# Mutating a nanobody against a Sphingomonas DUF3617 protein

The target is a DUF3617 family protein from Sphingomonas.

Target sequence: MTGRVRYAFLGVALTAAAPATLLSQIAPGLWEFSGPRNAPVRRVCLREPEVLARVEHQRRNCTQSIVRNDSITAIVDYTCPGAGFGNSKITMLTPRSMRIETQGISGEAPFAYVVQARRIGPCPAH

Starting nanobody, numbered sequentially along its chain: DVQLQESGGGLVQAGGSLRLSCAASGSITSFNNVGWWRQAPGKEREFVARISISGIINLADSVKGRFTISIDSAENTLALQMNRLKPEDTAVYYCFAMLGGFYWGQGTQVTVSS

The two are predicted to dock like this:
């Protein structure tokens, strides 16, 4: 009697992890904003990474649409009822250093500028 | 640089309609924001409406329900449909575009008679 051995091919699905998106890589903490030219350096405690995109409108009642969010570039389109709107292009220079090109309307005034944002440490205790 | 040209302004009776158009020298769908501002005589300019690059539309409270902003990609134009016009809508209307900077058209006069 000839026996037949059937090999069940257990398909190992090699799942490649998707590259982390820029916005998912923004760590909470103390961030330093340099620019536009002649503006004082600002330090902001970021608890919510999406606030990085709203440099001019760091209010909590904004909504946003993510136009692009790959590993090195994010484009965020946002609206802040009663306070204006903006569009920000964020370019990752390093995991803790971003270039942000932003423009829109703040109240009734147009704005357009570039800032550098750098995470410099944890937020102060208070 | 971006060149913007408005058209479609004129005189209209209260309750009437007008359609403004704005032609752009570049692809209008590539701008971060496009929209309309207006300035009435003796007043500061006032935001009217915008479309963002992601298609988000915002209108000033004073024109919501009466004005509609749209893009005609085939004609490469921005439009403002103005319905139920009121005398207080009388102004010079300016098209604007945002791409690395701000660009403004020359303006078109809208006059709404009572």
């Amino acid at each position: 009697m000839t026996g037949r051995v059937r090999y069940a091919f257990l398909g190992v699905a090699l799942t490649a992890a998707a590259p982390a998106t820029l916005l998912s890589q923004i760590a909470p903490g103390l961030w330093e904003f340099s620019g536009p030219r002649n503006a004082p350096v600002r330090r902001v405690c970021l608890r919510e990474p999406e606030v990085l995109a709203r440099v001019e409108h760091q209010r909590r009642n904004c909504t946003q649409s993510i136009v692009r969010n790959d590993s090195i570039t994010a484009i965020v389109d946002y609206t802040c009822p009663g306070a204006g709107f903006g569009n920000s292009k964020i370019t990752m220079l390093t995991p803790r250093s971003m270039r942000i090109e932003t423009q829109g309307i703040s109240g009734e005034a147009p704005f357009a500028y570039v800032v550098q944002a750098r995470r410099i440490g944890p937020c102060p205790a208070h | 640089d971006v060149q913007l040209q408005e058209s479609g302004g004129g005189l209209v009776q209260a309750g009437g309609s007008l359609r403004l158009s704005c032609a752009a020298s570049g692809s209008i769908t590539s701008f971060n924001n496009v929209g309309w501002w207006r300035q009435a005589p003796g007043k500061e300019r006032e935001f009217v409406a915008r479309i963002s690059i992601s298609g988000i539309i915002n209108l000033a409270d004073s024109v919501k329900g009466r004005f509609t902003i749209s893009i005609d990609s085939a004609e490469n134009t921005l439009a403002l449909q103005m319905n139920r016009l009121k005398p207080e809508d009388t102004a010079v209307y300016y098209c604007f575009a945002m791409l690395g900077g701000f660009y403004w058209g020359q303006g078109t006069q809208v006059t709404v008679s009572s």

All structures and outcomes here are computed predictions, untested by experiment.

## Round 1

S54F/M98N/G101L ranks far worse than the starting design, which remains the template for further mutations. In the nanobody, CDR2 Ser54 hydrogen-bonds to target Asp77, CDR3 Met98 rests against target Phe85 and Gln103 to Ile105, and Gly101 grazes Gln103. Asparagine may be too short and polar to replace methionine, but the model cannot place this variant reliably, so its contacts are unknown.

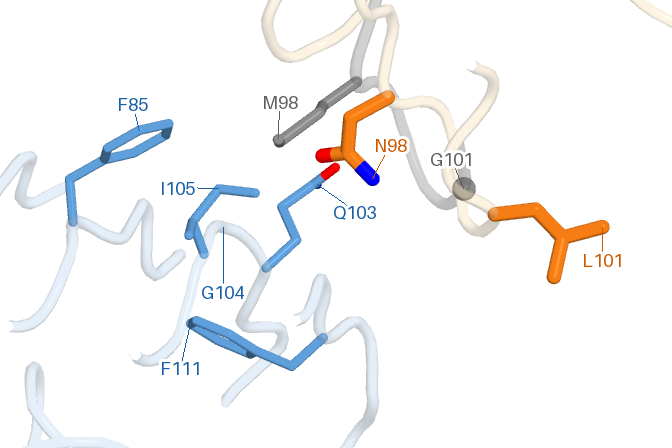
M98N and G101L near target Phe85, Gln103 and Ile105, with old side chains gray, new ones orange and target residues blue. These views use one predicted model apiece and draw its polar contacts as dashes; only those that persist from model to model count as bonds in the text.

## Round 2

N33Q comes out behind in the prediction. CDR1 Asn33 lies against target Phe85. Glutamine keeps the amide and adds just one methylene, yet the binding mode becomes uncertain, suggesting little tolerance for extra length here.

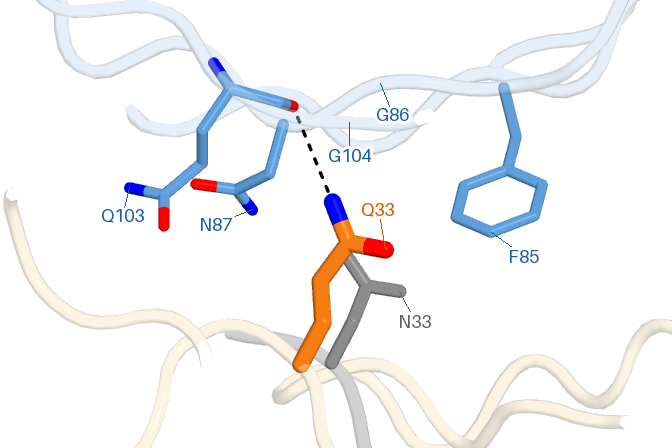
N33Q beside target Phe85, Asn87 and Gln103.

## Round 3

R50F/M98H is predicted to be strongly deleterious. CDR2 Arg50 forms a salt bridge with target Asp77, hydrogen-bonds to Thr79 and leans on Phe85. Phenylalanine can supply neither polar interaction, while histidine puts a polar ring in place of flexible Met98. Either change could explain why no dependable complex emerges.

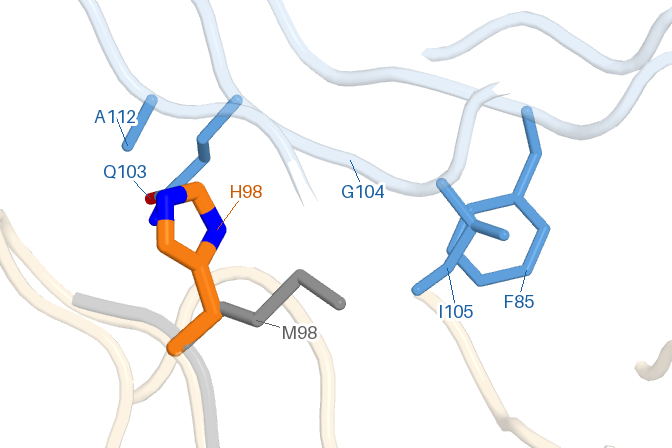
M98H, overlaid on the template's pose, near target Phe85, Gln103 and Ile105.

## Round 4

S52V/S54D/F102Y underperforms badly in silico. Both CDR2 serines hydrogen-bond to target Asp77; valine removes one hydroxyl, and aspartate probably brings charge repulsion. In CDR3, tyrosine adds a hydroxyl where Phe102 meets a largely nonpolar target patch including Ile105, Pro110 and Phe111. The variant's placement is unresolved, and the three effects cannot be separated.

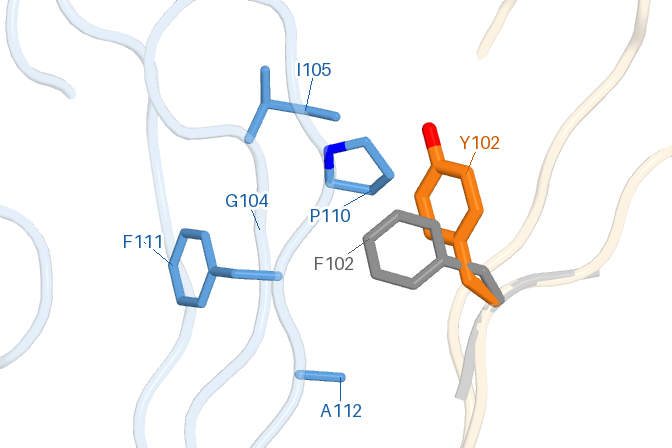
F102Y, overlaid on the template's pose, near target Ile105, Pro110 and Phe111.

## Round 5

With N32Q/S54R/N58G, the nanobody is less likely to bind, by the model. CDR1 Asn32 contacts target Asn87 and hydrogen-bonds to Gln103, while CDR2 Asn58 only brushes Thr79. The new contacts are uncertain, but a longer amide at 32 may misalign that bond, and arginine, though opposite in charge to target Asp77, may be too long to stand in for Ser54.

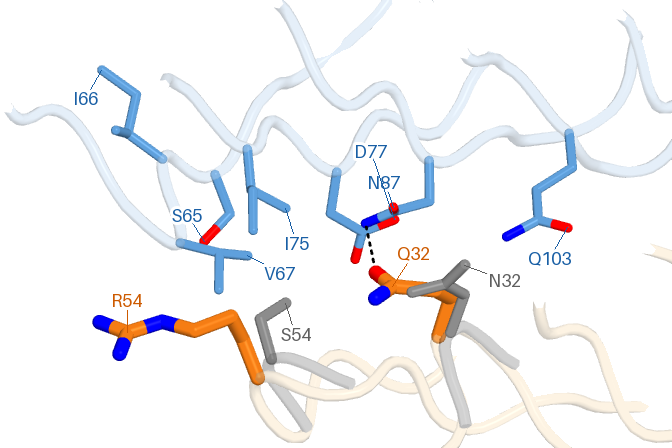
N32Q and S54R with target Val67, Asp77, Asn87 and Gln103.

## Round 6

S52F/I56T falls far behind the template in the prediction. CDR2 Ile56 has only marginal contact with target Ser65, Asp77 and Thr79, whereas Ser52 hydrogen-bonds to Asp77. Replacing that small donor with a bulky ring seems the likelier problem, although there is no trustworthy structure to confirm it.

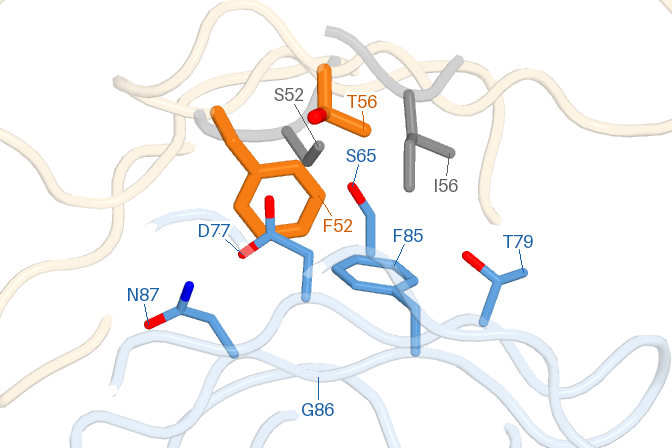
S52F and I56T near target Ser65, Asp77 and Thr79.

## Round 7

R50L/S54V ranks much worse. Neither aliphatic side chain can reproduce the bonds to target Asp77, a salt bridge from Arg50 and a hydrogen bond from Ser54. The model settles on no clear arrangement, plausibly because covering a carboxylate while removing its partners is costly.

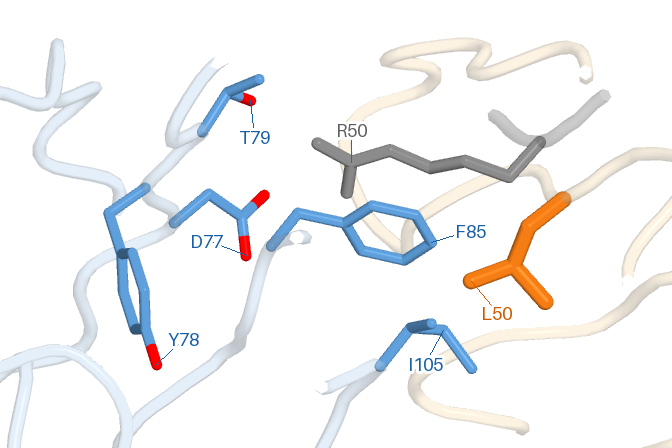
R50L with target Asp77, Thr79 and Phe85.

## Round 8

By the model, I53V/S54F/G100S is far less likely to bind. Valine shortens CDR2 Ile53, which touches target Val67, and phenylalanine removes the Ser54 hydroxyl. CDR3 Gly100 bonds through its backbone to target Gln103, in a conformation that serine might disturb. With the variant's position in doubt, no single cause stands out.

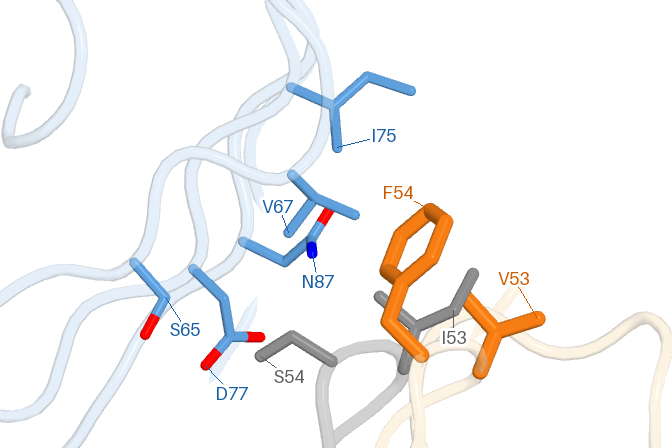
S54F and I53V near target Val67, Ile75 and Asp77.

## Round 9

I56E/N58Q/M98Y underperforms by a wide margin in silico. Nanobody Ile56 and Asn58 make little contact, but glutamate at 56 would bring negative charge near target Asp77. Tyrosine may also crowd the space Met98 fills between target Phe85 and Ile105. Both ideas rest on the template, since the variant has no reliable pose.

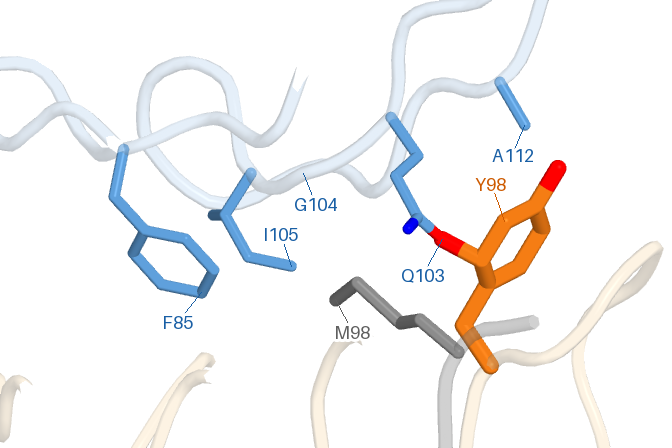
M98Y among target Phe85, Gln103, Gly104 and Ile105.

## Round 10

N58T comes out ahead in the prediction and becomes the template. Like asparagine, threonine at this CDR2 position only skims target Thr79, so the contacts do not explain the gain. Its branched side chain favors extended backbones and may steady the local strand.

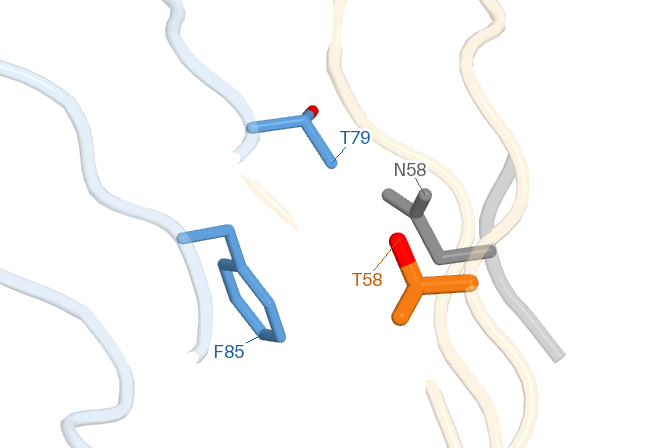
N58T beside target Thr79 and Phe85.

## Round 11

S52T/T58V/G101V ranks far worse than the new template, which is kept. In that template, Ser52 still bonds to target Asp77, and the Gly101 backbone now bonds to Gln103. Added branching could disturb either interaction, and valine at 58 removes a hydroxyl near target Thr79. The resulting contacts cannot be assigned with confidence.

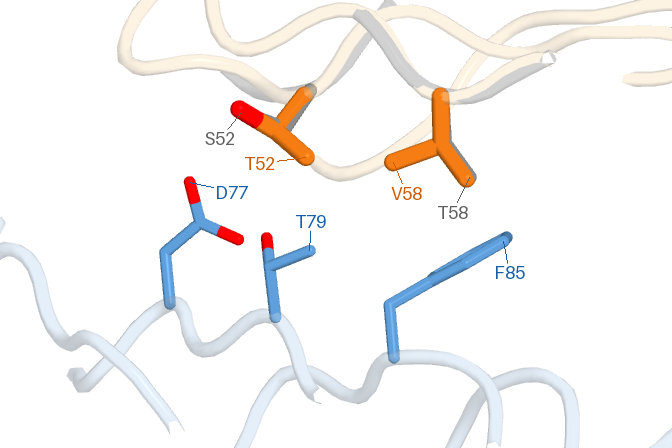
S52T and T58V, overlaid on the template's pose, near target Asp77, Thr79 and Phe85.

## Round 12

The model predicts I56S/M98Y/G101T to be highly deleterious. Serine trims Ile56, which lightly touches target Asp77 and Thr79. Tyrosine again enlarges Met98, here set against target Gln103 and Gly104, and threonine may strain the hydrogen-bonded Gly101 backbone. No convincing complex is available to distinguish these possibilities.

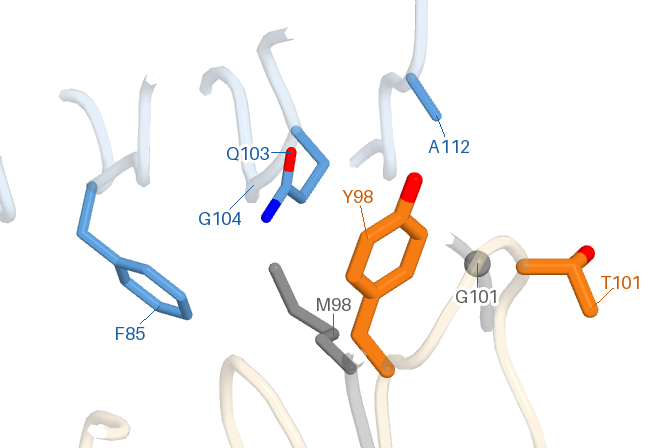
M98Y and G101T near target Phe85, Gln103 and Gly104.

## Round 13

N33V/S52N/G100S also lands far behind in the prediction. It alters a contact in every CDR: Asn33 with target Phe85, Ser52 with Asp77 and Gly100 with Gln103. Asparagine can donate hydrogen bonds, but perhaps not at serine's short reach. How this variant would sit is unclear.

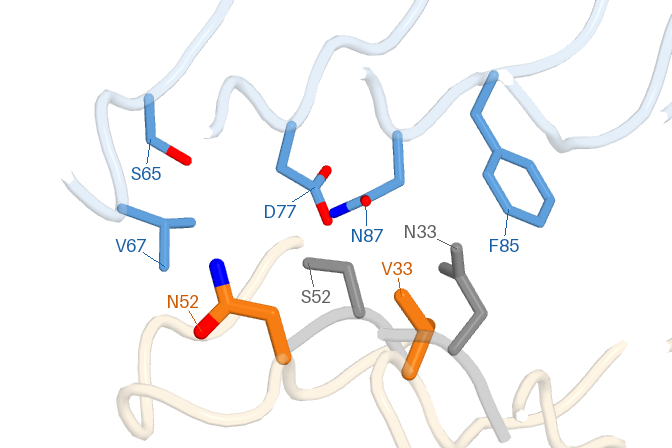
N33V and S52N with target Asp77, Phe85 and Asn87.

## Round 14

G100R/F102L outperforms the template in silico, and both mutations are carried forward with N58T. Arg100 only grazes target Gln103, losing glycine's backbone bond. Gly101 loses its bond too, but the Leu99 backbone gains one to the same glutamine. Leu102 keeps phenylalanine's contact with target Pro110 and gives up Ala112. CDR3 appears to resettle, though these contacts neither explain the gain nor single out one mutation.

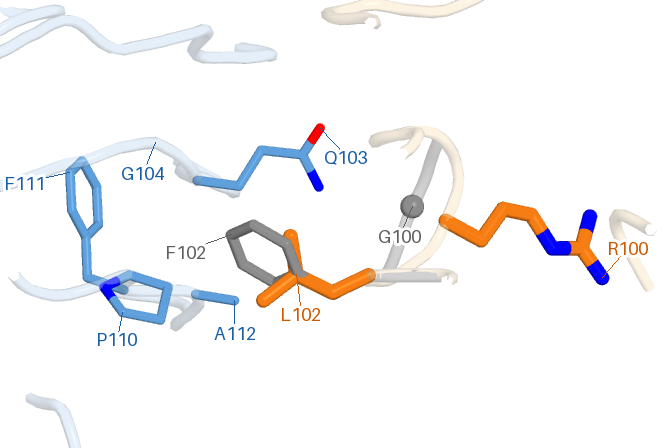
F102L and G100R near target Gln103, Pro110 and Ala112.

## Round 15

S54Y/M98V/L99R is predicted to be beneficial, and all three mutations enter the template. Tyr54 trades serine's bond to target Asp77 for packing against Val67, Ile75 and Asn87. Val98 keeps contact with target Ile105 but not Gly104, and Arg99 merely brushes Gln103, without leucine's backbone bond.

Elsewhere, nanobody Arg50 gains a hydrogen bond to the target Tyr78 backbone, Ile56 settles against Ser65, and Asn32 switches its hydrogen bond from Gln103 to Asn87, which it previously just leaned on. Framework Trp37 loses contact with target Ile105.

Covering nonpolar surface with a ring plausibly helps. However, Phe54 appeared in two far poorer variants, so the tyrosine hydroxyl or the accompanying mutations may be decisive.

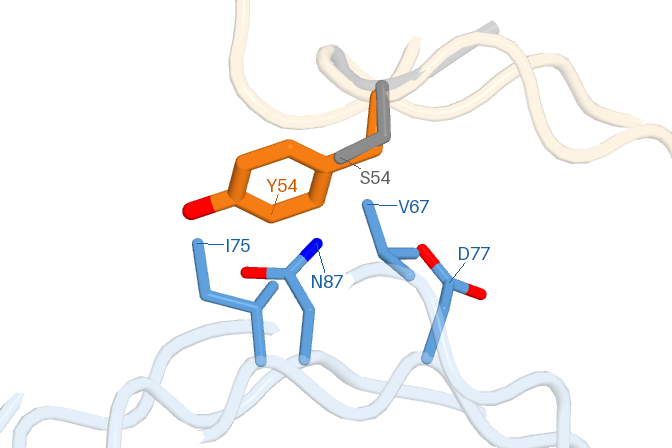
S54Y, with the previous binder overlaid on the new pose, near target Val67, Ile75, Asp77 and Asn87.

## Round 16

T58D/L102F ranks far worse, leaving the template unchanged. Nanobody Thr58 by now both touches and hydrogen-bonds to target Thr79. Aspartate keeps the contact but loses the bond, and Arg50 loses its bond to the target Tyr78 backbone. Phe102 meets target Ile105 and Pro110 just as leucine does. This points tentatively to Asp58, whose charge may perturb the network around Arg50.

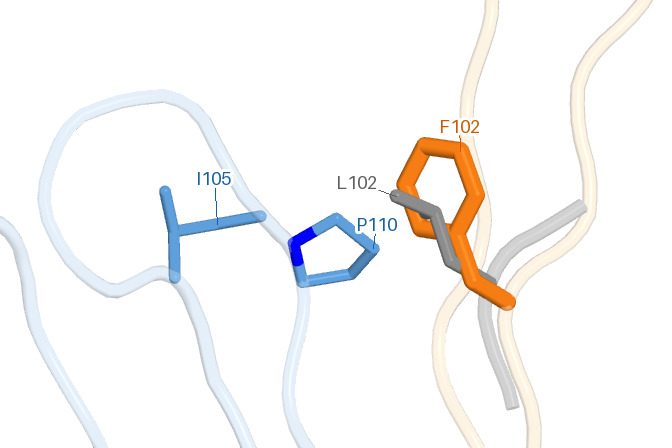
L102F, with the template overlaid on the new pose, beside target Ile105 and Pro110.

## What the target favors

The best design comes from round 15. It carries S54Y/N58T/M98V/L99R/G100R/F102L, ranks far better than the start and has a confidently predicted interface.

Final sequence: DVQLQESGGGLVQAGGSLRLSCAASGSITSFNNVGWWRQAPGKEREFVARISIYGIITLADSVKGRFTISIDSAENTLALQMNRLKPEDTAVYYCFAVRRGLYWGQGTQVTVSS

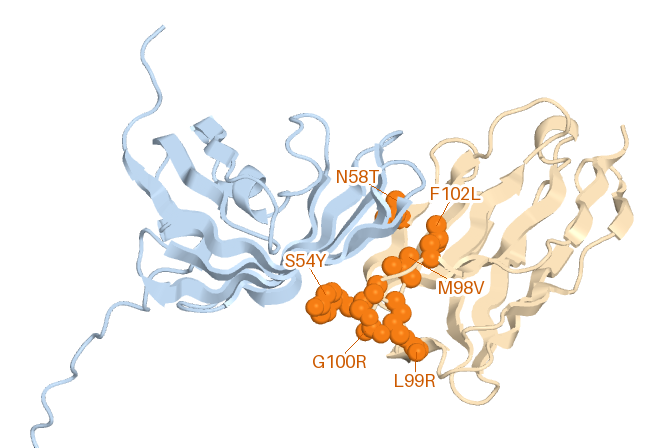
The final complex, with the target pale blue, the binder pale orange and side chains that differ from the start as orange spheres.

The predictions favor a polar core in CDR2: positively charged Arg50 and small Ser52 pair with target Asp77, while Arg50 and Thr58 hydrogen-bond to Thr79. Only N58T is shown to help on its own. Beside this core, larger side chains fit, with Tyr54 covering target Val67 and Ile75, and Ile56 meeting Ser65 and Val67.

Target Phe85 is surrounded by nanobody Asn33, Phe47, Arg50 and Phe96, and the short amide of Asn32 bonds to target Asn87. In CDR3, the favored design sets modest aliphatic residues, Val98 and Leu102, against the target's Ile105 and Pro110 patch. Arg100 now bonds through its backbone to target Gln103 and touches Ala112.

The predictions argue against lengthening Asn33. Less certainly, because these mutations came in combinations, they disfavor a hydrophobic replacement for Arg50, anything larger than serine at 52, acidic residues at 54, 56 or 58, polar or aromatic residues at 98, and added bulk at Gly101.